Q: A small alanine sits among the polar residues of one helix on the target, a bleomycin resistance protein from Alphaproteobacteria. A nanobody is designed against that face, and both chains are numbered sequentially.

Target: MLISTCGILPVRDLDVTAEFYTKLGFKETGRWTGSGYLIMVMDTVEVHFAHNPENDPATSQCAIYIRTDDVDTLSAHIETLGIPAEGFPRFKPAEDKSWEMRELHLLDPDGNLLRIGQFM

Starting nanobody: QVQLQESGGGLVQAGGSLRLSCAASGTIPNIRLEGWYRQAPGKQREWVAGILDDGRTAYADFVKGRFTISRDNAKNTVFLQMNSLKPEDTAVYYCNRHAKGYSYKEYPWGKGTQVTVSS

The predicted pose of the binder on its target:
């Protein structure tokens, strides 16, 4: 039986990443500065970050999908952070999708896409 | 079972104002978000505004500066003050409340209140 899966996302600066994800509600649970690795957790969701100083947000193809039981509360919280609709980072508030999901979309400072969705 | 009832809609000219109310028939424990949504004919229901349990407010970009959400805890009522109304604001407006856990469902959506903005 497989237990879980985690994203491992490339980032240029672990401190910038930790600050950004902390504002979202994640907590840092591990960091290995010599190896360039960071672990952030929110509720039961665990995401890993690998230092890559050559990362280019404009060409990133990295994405993770996160399930939530309350996308609207999270979307309202992220809206209060003042993240713009363009650039890196950027935020698109929760909206209904034709496949019976309600999703918000968030790009972090390194262009990694977080799709966060709730079944309808 | 708690019921939500929207009121305060109507017909108004562009540039006008309306104030919507959302009353609840009982208590919903552990509320995390109270929100306003709207649905125009042929469109998906979209989020308009929300107020979090700690009092922070959030607004969709298309209503920022024009709409204000507020809450009267004593009356168990949430309001949406809608100013500078545009024809594109024409929709049925719904409120909803989100509590901790699996509280989000379309199924407790009320009938909504119609807002019609004429040019």
């Amino acid at each position: 039986m497989l237990i879980s899966t985690c994203g491992i996302l490339p980032v240029r600066d672990l401190d910038v990443t930790a600050e950004f994800y902390t504002k979202l509600g994640f907590k840092e649970t591990g960091r290995w500065t010599g190896s360039g690795y960071l672990i952030m957790v929110m509720d039961t969701v665990e995401v890993h970050f690998a230092h890559n100083p050559e990362n280019d947000p404009a060409t990133s193809q990295c994405a993770i999908y996160i399930r939530t039981d309350d996308v609207d509360t999270l979307s309202a919280h992220i809206e209060t952070l003042g993240i713009p609709a363009e650039g890196f980072p950027r935020f698109k508030p929760a909206e209904d999708k034709s496949w019976e999901m309600r999703e918000l979309h968030l790009l972090d400072p390194d262009g990694n896409l977080l799709r966060i969705g709730q079944f309808m | 079972q708690v019921q939500l009832q929207e009121s305060g809609g109507g017909l108004v000219q562009a540039g006008g104002s309306l104030r919507l109310s959302c009353a609840a028939s009982g208590t919903i424990p552990n509320i995390r978000l109270e929100g306003w949504y709207r649905q125009a004919p042929g469109k998906q229901r979209e989020w308009v505004a929300g107020i979090l349990d700690d009092g922070r407010t959030a607004y969709a970009d298309f209503v920022k500066g024009r709409f204000t959400i507020s809450r009267d805890n004593a009356k168990n009522t949430v309001f949406l003050q809608m100013n500078s109304l545009k024809p594109e604001d024409t929709a049925v407006y719904y409120c909803n409340r989100h509590a901790k856990g699996y509280s989000y469902k379309e199924y407790p959506w009320g009938k909504g209140t119609q807002v019609t903005v004429s040019s």

How do they meet?

A: Every structure and outcome here is computed, and none comes from a binding experiment. The nanobody's CDR1 and CDR2 cover the helix around target Ala76, while its CDR3 reaches target Asp72 and a strand bearing Arg102.

Q: What happens with the nanobody substitutions Leu52 to Met in CDR2 and His98 to Asp in CDR3?

A: Predicted affinity is lower than for the start, which remains the running best. Leu52 originally rests on target Ala76 and His98 on target Asp72, but the variant has no reliable pose. Aspartate might repel Asp72, though either substitution could be responsible.

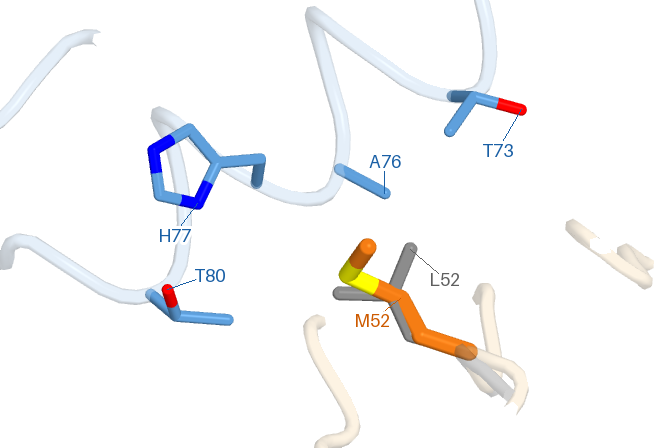
Leu52 to Met is overlaid on the earlier pose near target Ala76, with the old side chain gray, the new one orange and target residues blue. These views use one predicted model apiece and draw its polar contacts as dashes; the description keeps to bonds found in a majority of the models.

Q: And Leu52 to Asn, Arg56 to Pro and Ala58 to Pro, all in CDR2?

A: The trio gives lower predicted affinity. Its placement is uncertain, but proline cannot supply Arg56's hydrogen bonds to target His77 and Thr80. The changes also make position 52 polar and may distort the backbone where Ala58 meets target Glu79.

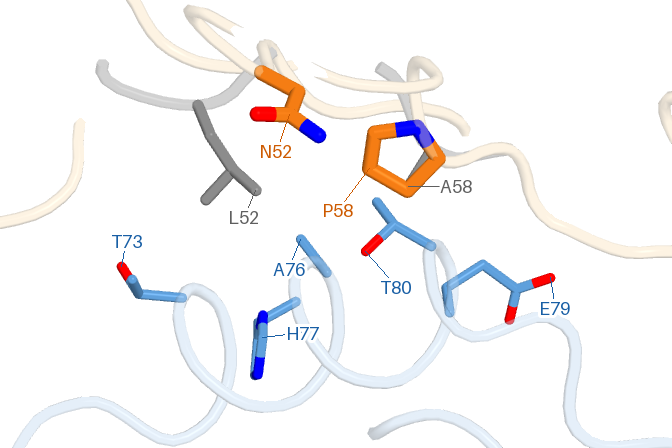
Leu52 to Asn and Ala58 to Pro are overlaid on the earlier pose beside target Ala76 and Glu79.

Q: What about His98 to Lys alone?

A: Predicted affinity is lower, with no dependable pose. A positive charge beside target Asp72 looks attractive, so the result suggests that histidine's compact ring fits in a way charge cannot replace.

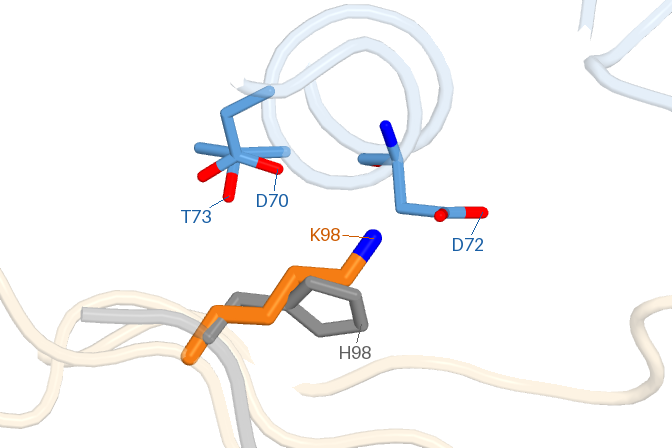
His98 to Lys is superimposed on the earlier pose near target Asp70, Asp72 and Thr73.

Q: How does Arg56 to Lys fare?

A: It has lower predicted affinity, and its binding geometry is unresolved. Lysine keeps the charge, so the hydrogen bonds to target His77 and Thr80 probably depend on arginine's reach and broad guanidinium group.

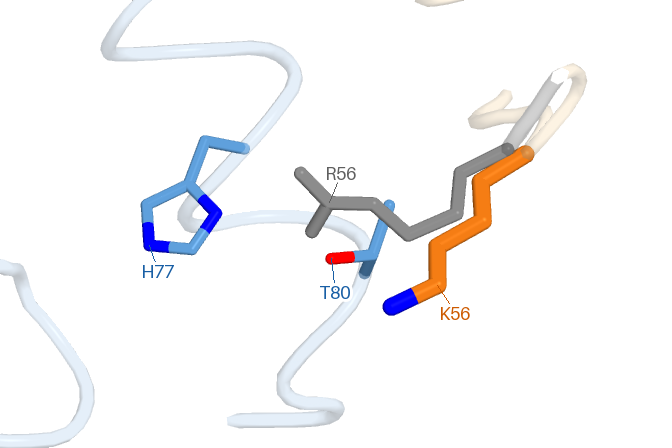
Arg56 to Lys is overlaid on the earlier pose beside target His77 and Thr80.

Q: Take Tyr59 to Leu in CDR2 with His98 to Tyr.

A: Here predicted affinity is lower, and no trustworthy pose emerges. Tyr59 only grazes target Glu79 in the running best. A larger ring at 98 may crowd target Asp72, but the two effects cannot be separated.

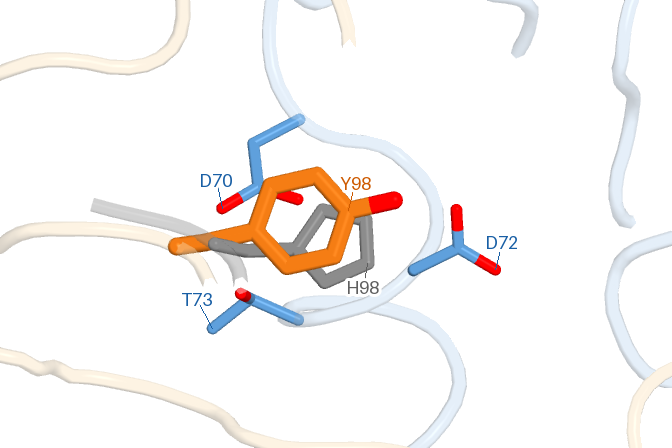
His98 to Tyr is placed on the earlier pose near target Asp72 and Thr73.

Q: What does Ser103 to Arg do in CDR3?

A: Predicted affinity is higher, making this the running best. Serine has no lasting contact, whereas arginine brushes target Gln118. Its length or its charge on this acidic target may help, though so light a touch explains little.

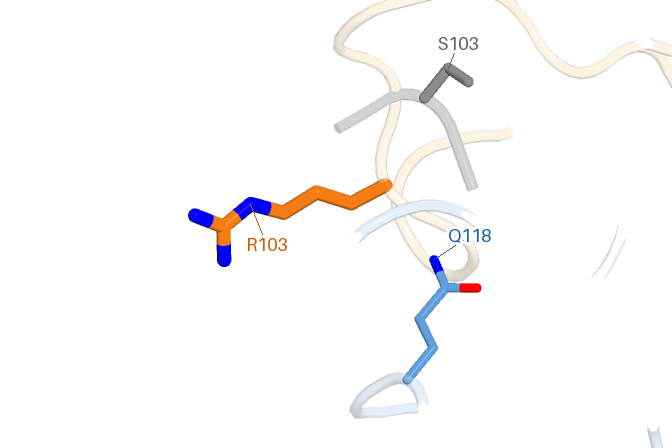
Ser103 to Arg is shown with target Gln118.

Q: From there, what about Leu52 to Ala with Tyr59 to Ile?

A: Predicted affinity is much lower, without a credible pose. Alanine may be too short to cover target Ala76 as leucine does, although the change beside target Glu79 could contribute.

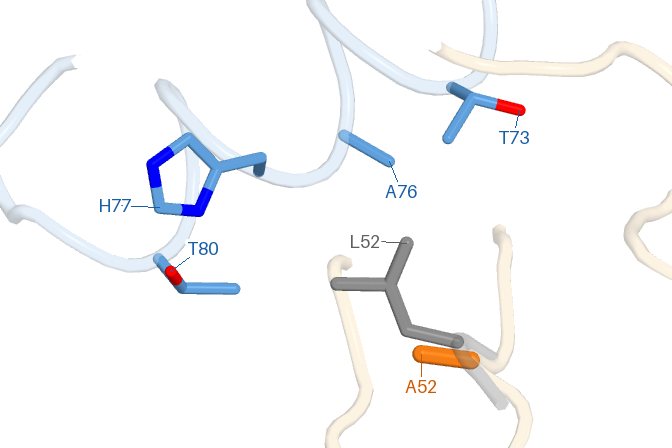
Leu52 to Ala is superimposed on the earlier pose near target Thr73 and Ala76.

Q: And Leu52 to Ile with CDR3's Tyr104 to His?

A: This pair leaves predicted affinity far lower and the pose undetermined. Isoleucine branches nearer the backbone, which may spoil the fit on target Ala76. Histidine offers less nonpolar surface where Tyr104 lies against target Arg102 and Met120.

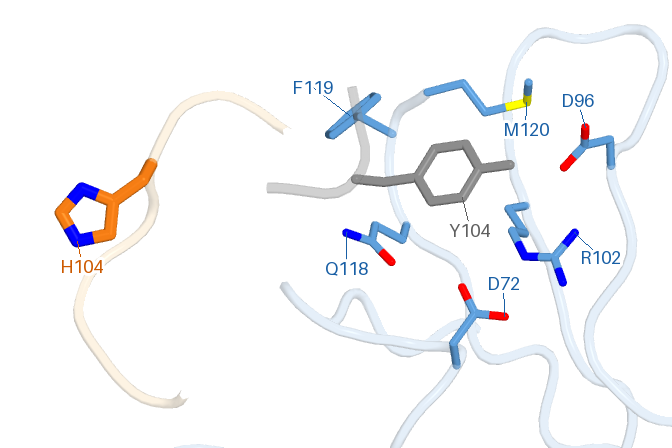
Tyr104 to His is overlaid on the earlier pose near target Arg102 and Met120.

Q: Consider Tyr104 to Pro and Tyr107 to Arg, both in CDR3.

A: With higher predicted affinity, this variant becomes the running best. Pro104 keeps tyrosine's contacts with target Arg102 and Met120 and adds Gln118. Arg107, replacing a residue with no stable contact, forms a salt bridge to target Asp72, despite sitting near the positive target Arg102.

Nanobody Tyr37 loses its hydrogen bond to Asp72, but the loop engages more widely. Its Lys100 meets target Asp69, its Tyr102 backbone hydrogen-bonds to target Gln118, and its Arg103 lies on target Phe119. Loop stiffening and charge pairing may both help.

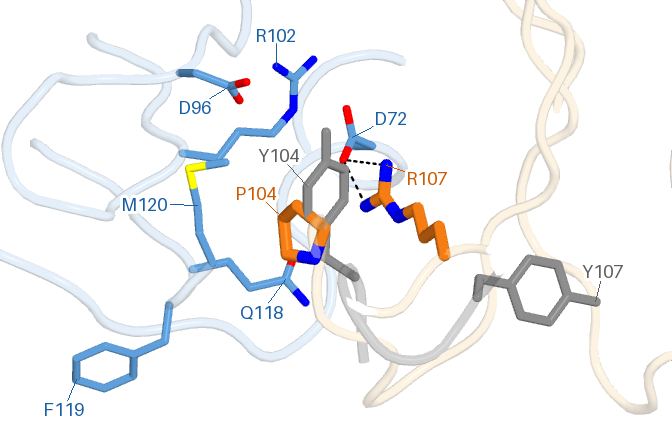
Tyr104 to Pro and Tyr107 to Arg are shown with target Asp72, Arg102, Gln118 and Met120.

Q: What comes of Lys100 to Arg, Tyr102 to Ile and Lys105 to Arg in that loop?

A: Predicted affinity is higher, and all three carry forward into the running best. Arg100 adds a salt bridge to lysine's contact with target Asp69. Ile102 retains the backbone hydrogen bond to target Gln118, and Arg105 preserves both the salt bridge to target Glu100 and the packing on target Met120. The new charge pair is a plausible cause, but no variant isolates it.

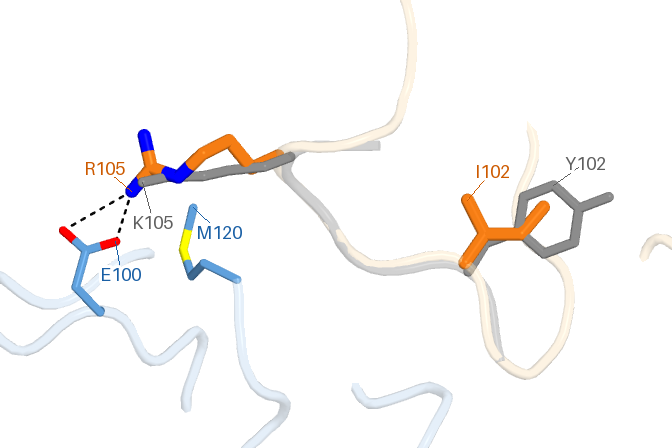
Lys105 to Arg and Tyr102 to Ile appear with target Glu100 and Met120.

Q: How about Ile31 to Val in CDR1 and Thr57 to Leu in CDR2?

A: Predicted affinity is about the same, so the running best stands. Neither residue at 31 holds a contact, and both at 57 just skim target Thr80. Hydrogen bonds appear from nanobody Tyr37 to target Asp72 and from nanobody Arg103 to the target Met120 backbone, without evident benefit.

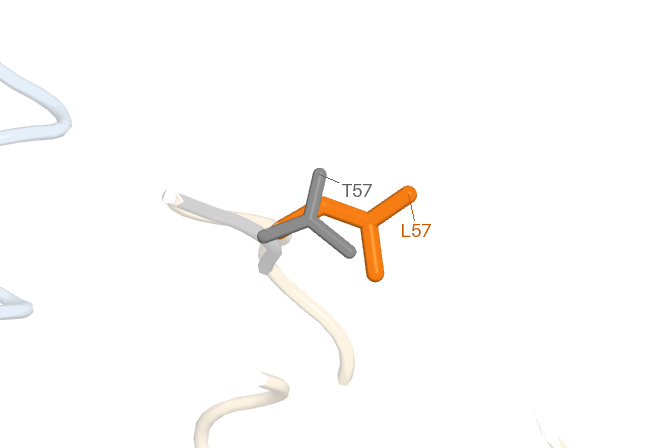
Thr57 to Leu is shown, with no target residue near enough to draw.

Q: And Leu52 to Pro by itself?

A: Much lower predicted affinity results. Proline still touches target Ala76, and nanobody Arg107 gains packing on target Asp72, but nanobody Arg56 loses its hydrogen bond to target Thr80. Leucine's shape may both cover the helix and keep CDR2 aligned.

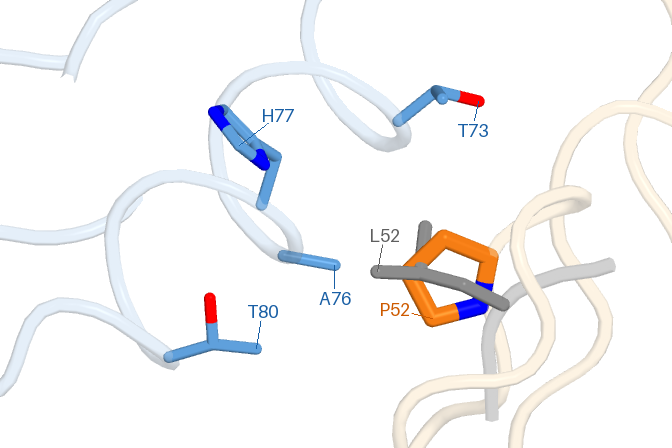
Leu52 to Pro is shown facing target Ala76, His77 and Thr80.

Q: What of Arg56 to Lys, Ala58 to Tyr and Tyr59 to Leu?

A: Together they make predicted affinity far lower. Lys56 lets go of target His77 and Thr80. Tyr58 adds Thr80 to alanine's contacts with target Ala76 and Glu79, while position 59 still only grazes Glu79. Framework Lys64 loses its salt bridge to that glutamate, so extra packing apparently fails to offset the missing polar links.

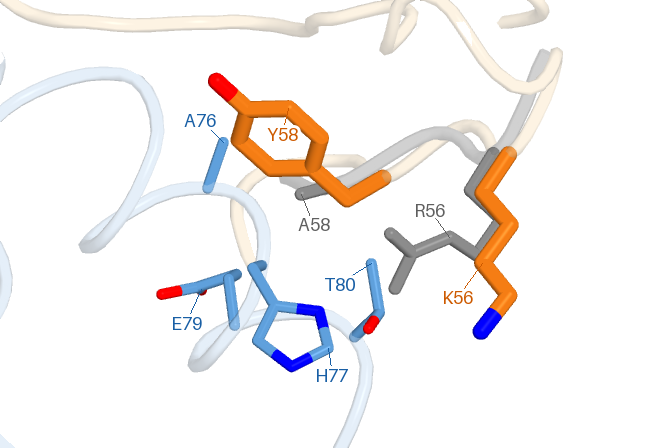
Ala58 to Tyr and Arg56 to Lys are shown with target Ala76, His77, Glu79 and Thr80.

Q: Take Arg32 to Gly in CDR1 with Arg103 to Leu.

A: Predicted affinity is far lower, and the nanobody cannot be placed reliably. Glycine removes the side chain resting on target Thr73, and leucine shortens the one lying along target Phe119 and Met120. The loss of positive charge may also matter.

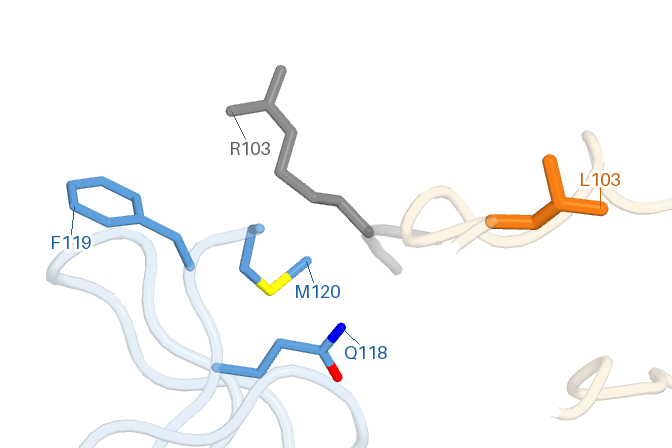
Arg103 to Leu is overlaid on the earlier pose beside target Gln118, Phe119 and Met120.

Q: What about Leu33 to Val in CDR1 with Ile102 to Pro?

A: The variant's predicted affinity is much lower, and its pose is doubtful. Valine may not span target Asp72, Thr73 and Ala76 as leucine does. Proline lacks an amide hydrogen and restricts the backbone, which could disrupt the hydrogen bond to target Gln118.

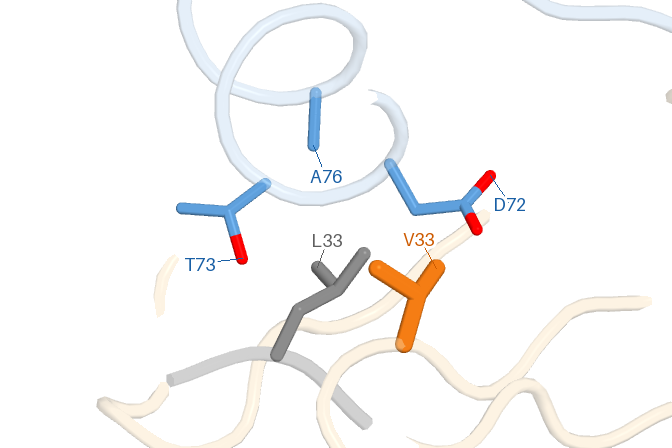
Leu33 to Val is shown with target Asp72, Thr73 and Ala76.

Q: And Leu52 to Val with Arg103 to Leu?

A: Predicted affinity is far lower, with no convincing pose. Both side chains shorten, possibly loosening the hold on target Ala76 and on target Phe119 and Met120.

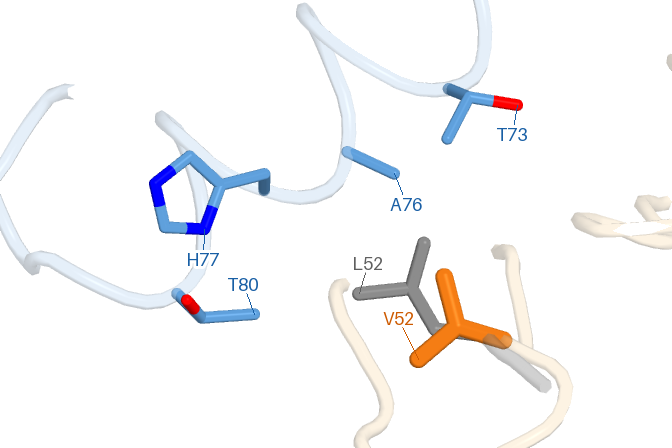
Leu52 to Val is superimposed on the earlier pose near target Ala76 and Thr80.

Q: Which design is best overall?

A: It carries Arg100, Ile102, Arg103, Pro104, Arg105 and Arg107, all in CDR3. Its predicted affinity is much higher than the start's, with moderate confidence in the modelled interface.

Final nanobody: QVQLQESGGGLVQAGGSLRLSCAASGTIPNIRLEGWYRQAPGKQREWVAGILDDGRTAYADFVKGRFTISRDNAKNTVFLQMNSLKPEDTAVYYCNRHARGIRPRERPWGKGTQVTVSS

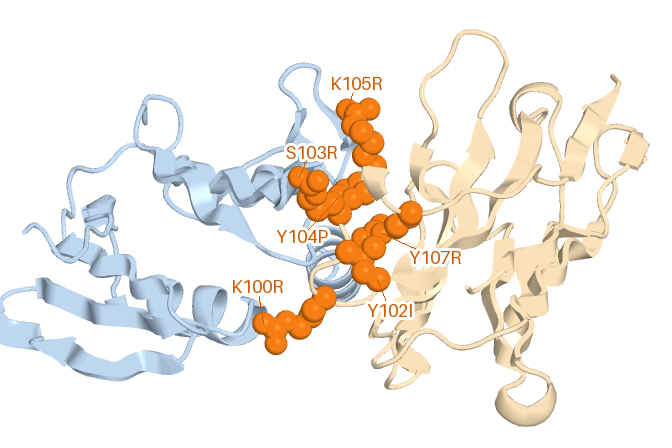
The whole final complex shows the target in pale blue, the nanobody in pale orange and the changed side chains as orange spheres.

Q: What does this target want from a binder?

A: On the helix, the predictions favor nanobody Leu33 and Leu52 over target Ala76, His98 against target Asp72, and Arg56 hydrogen-bonding to target His77 and Thr80. Nanobody Ala58 and Lys64 attend to target Glu79.

In CDR3, they favor arginines at 100, 105 and 107, paired respectively with target Asp69, Glu100 and Asp72. Nanobody Arg103 and Pro104 pack around target Met120, and position 102 bonds to target Gln118 through its backbone.

They disfavor proline at nanobody position 52 and lysine at 56 or 98, each of which lowers predicted affinity alone. Other replacements of Leu52, shorter side chains at 32, 33 or 103, bulk at 58 and proline at 102 also look unfavorable, though that evidence comes only from combined substitutions.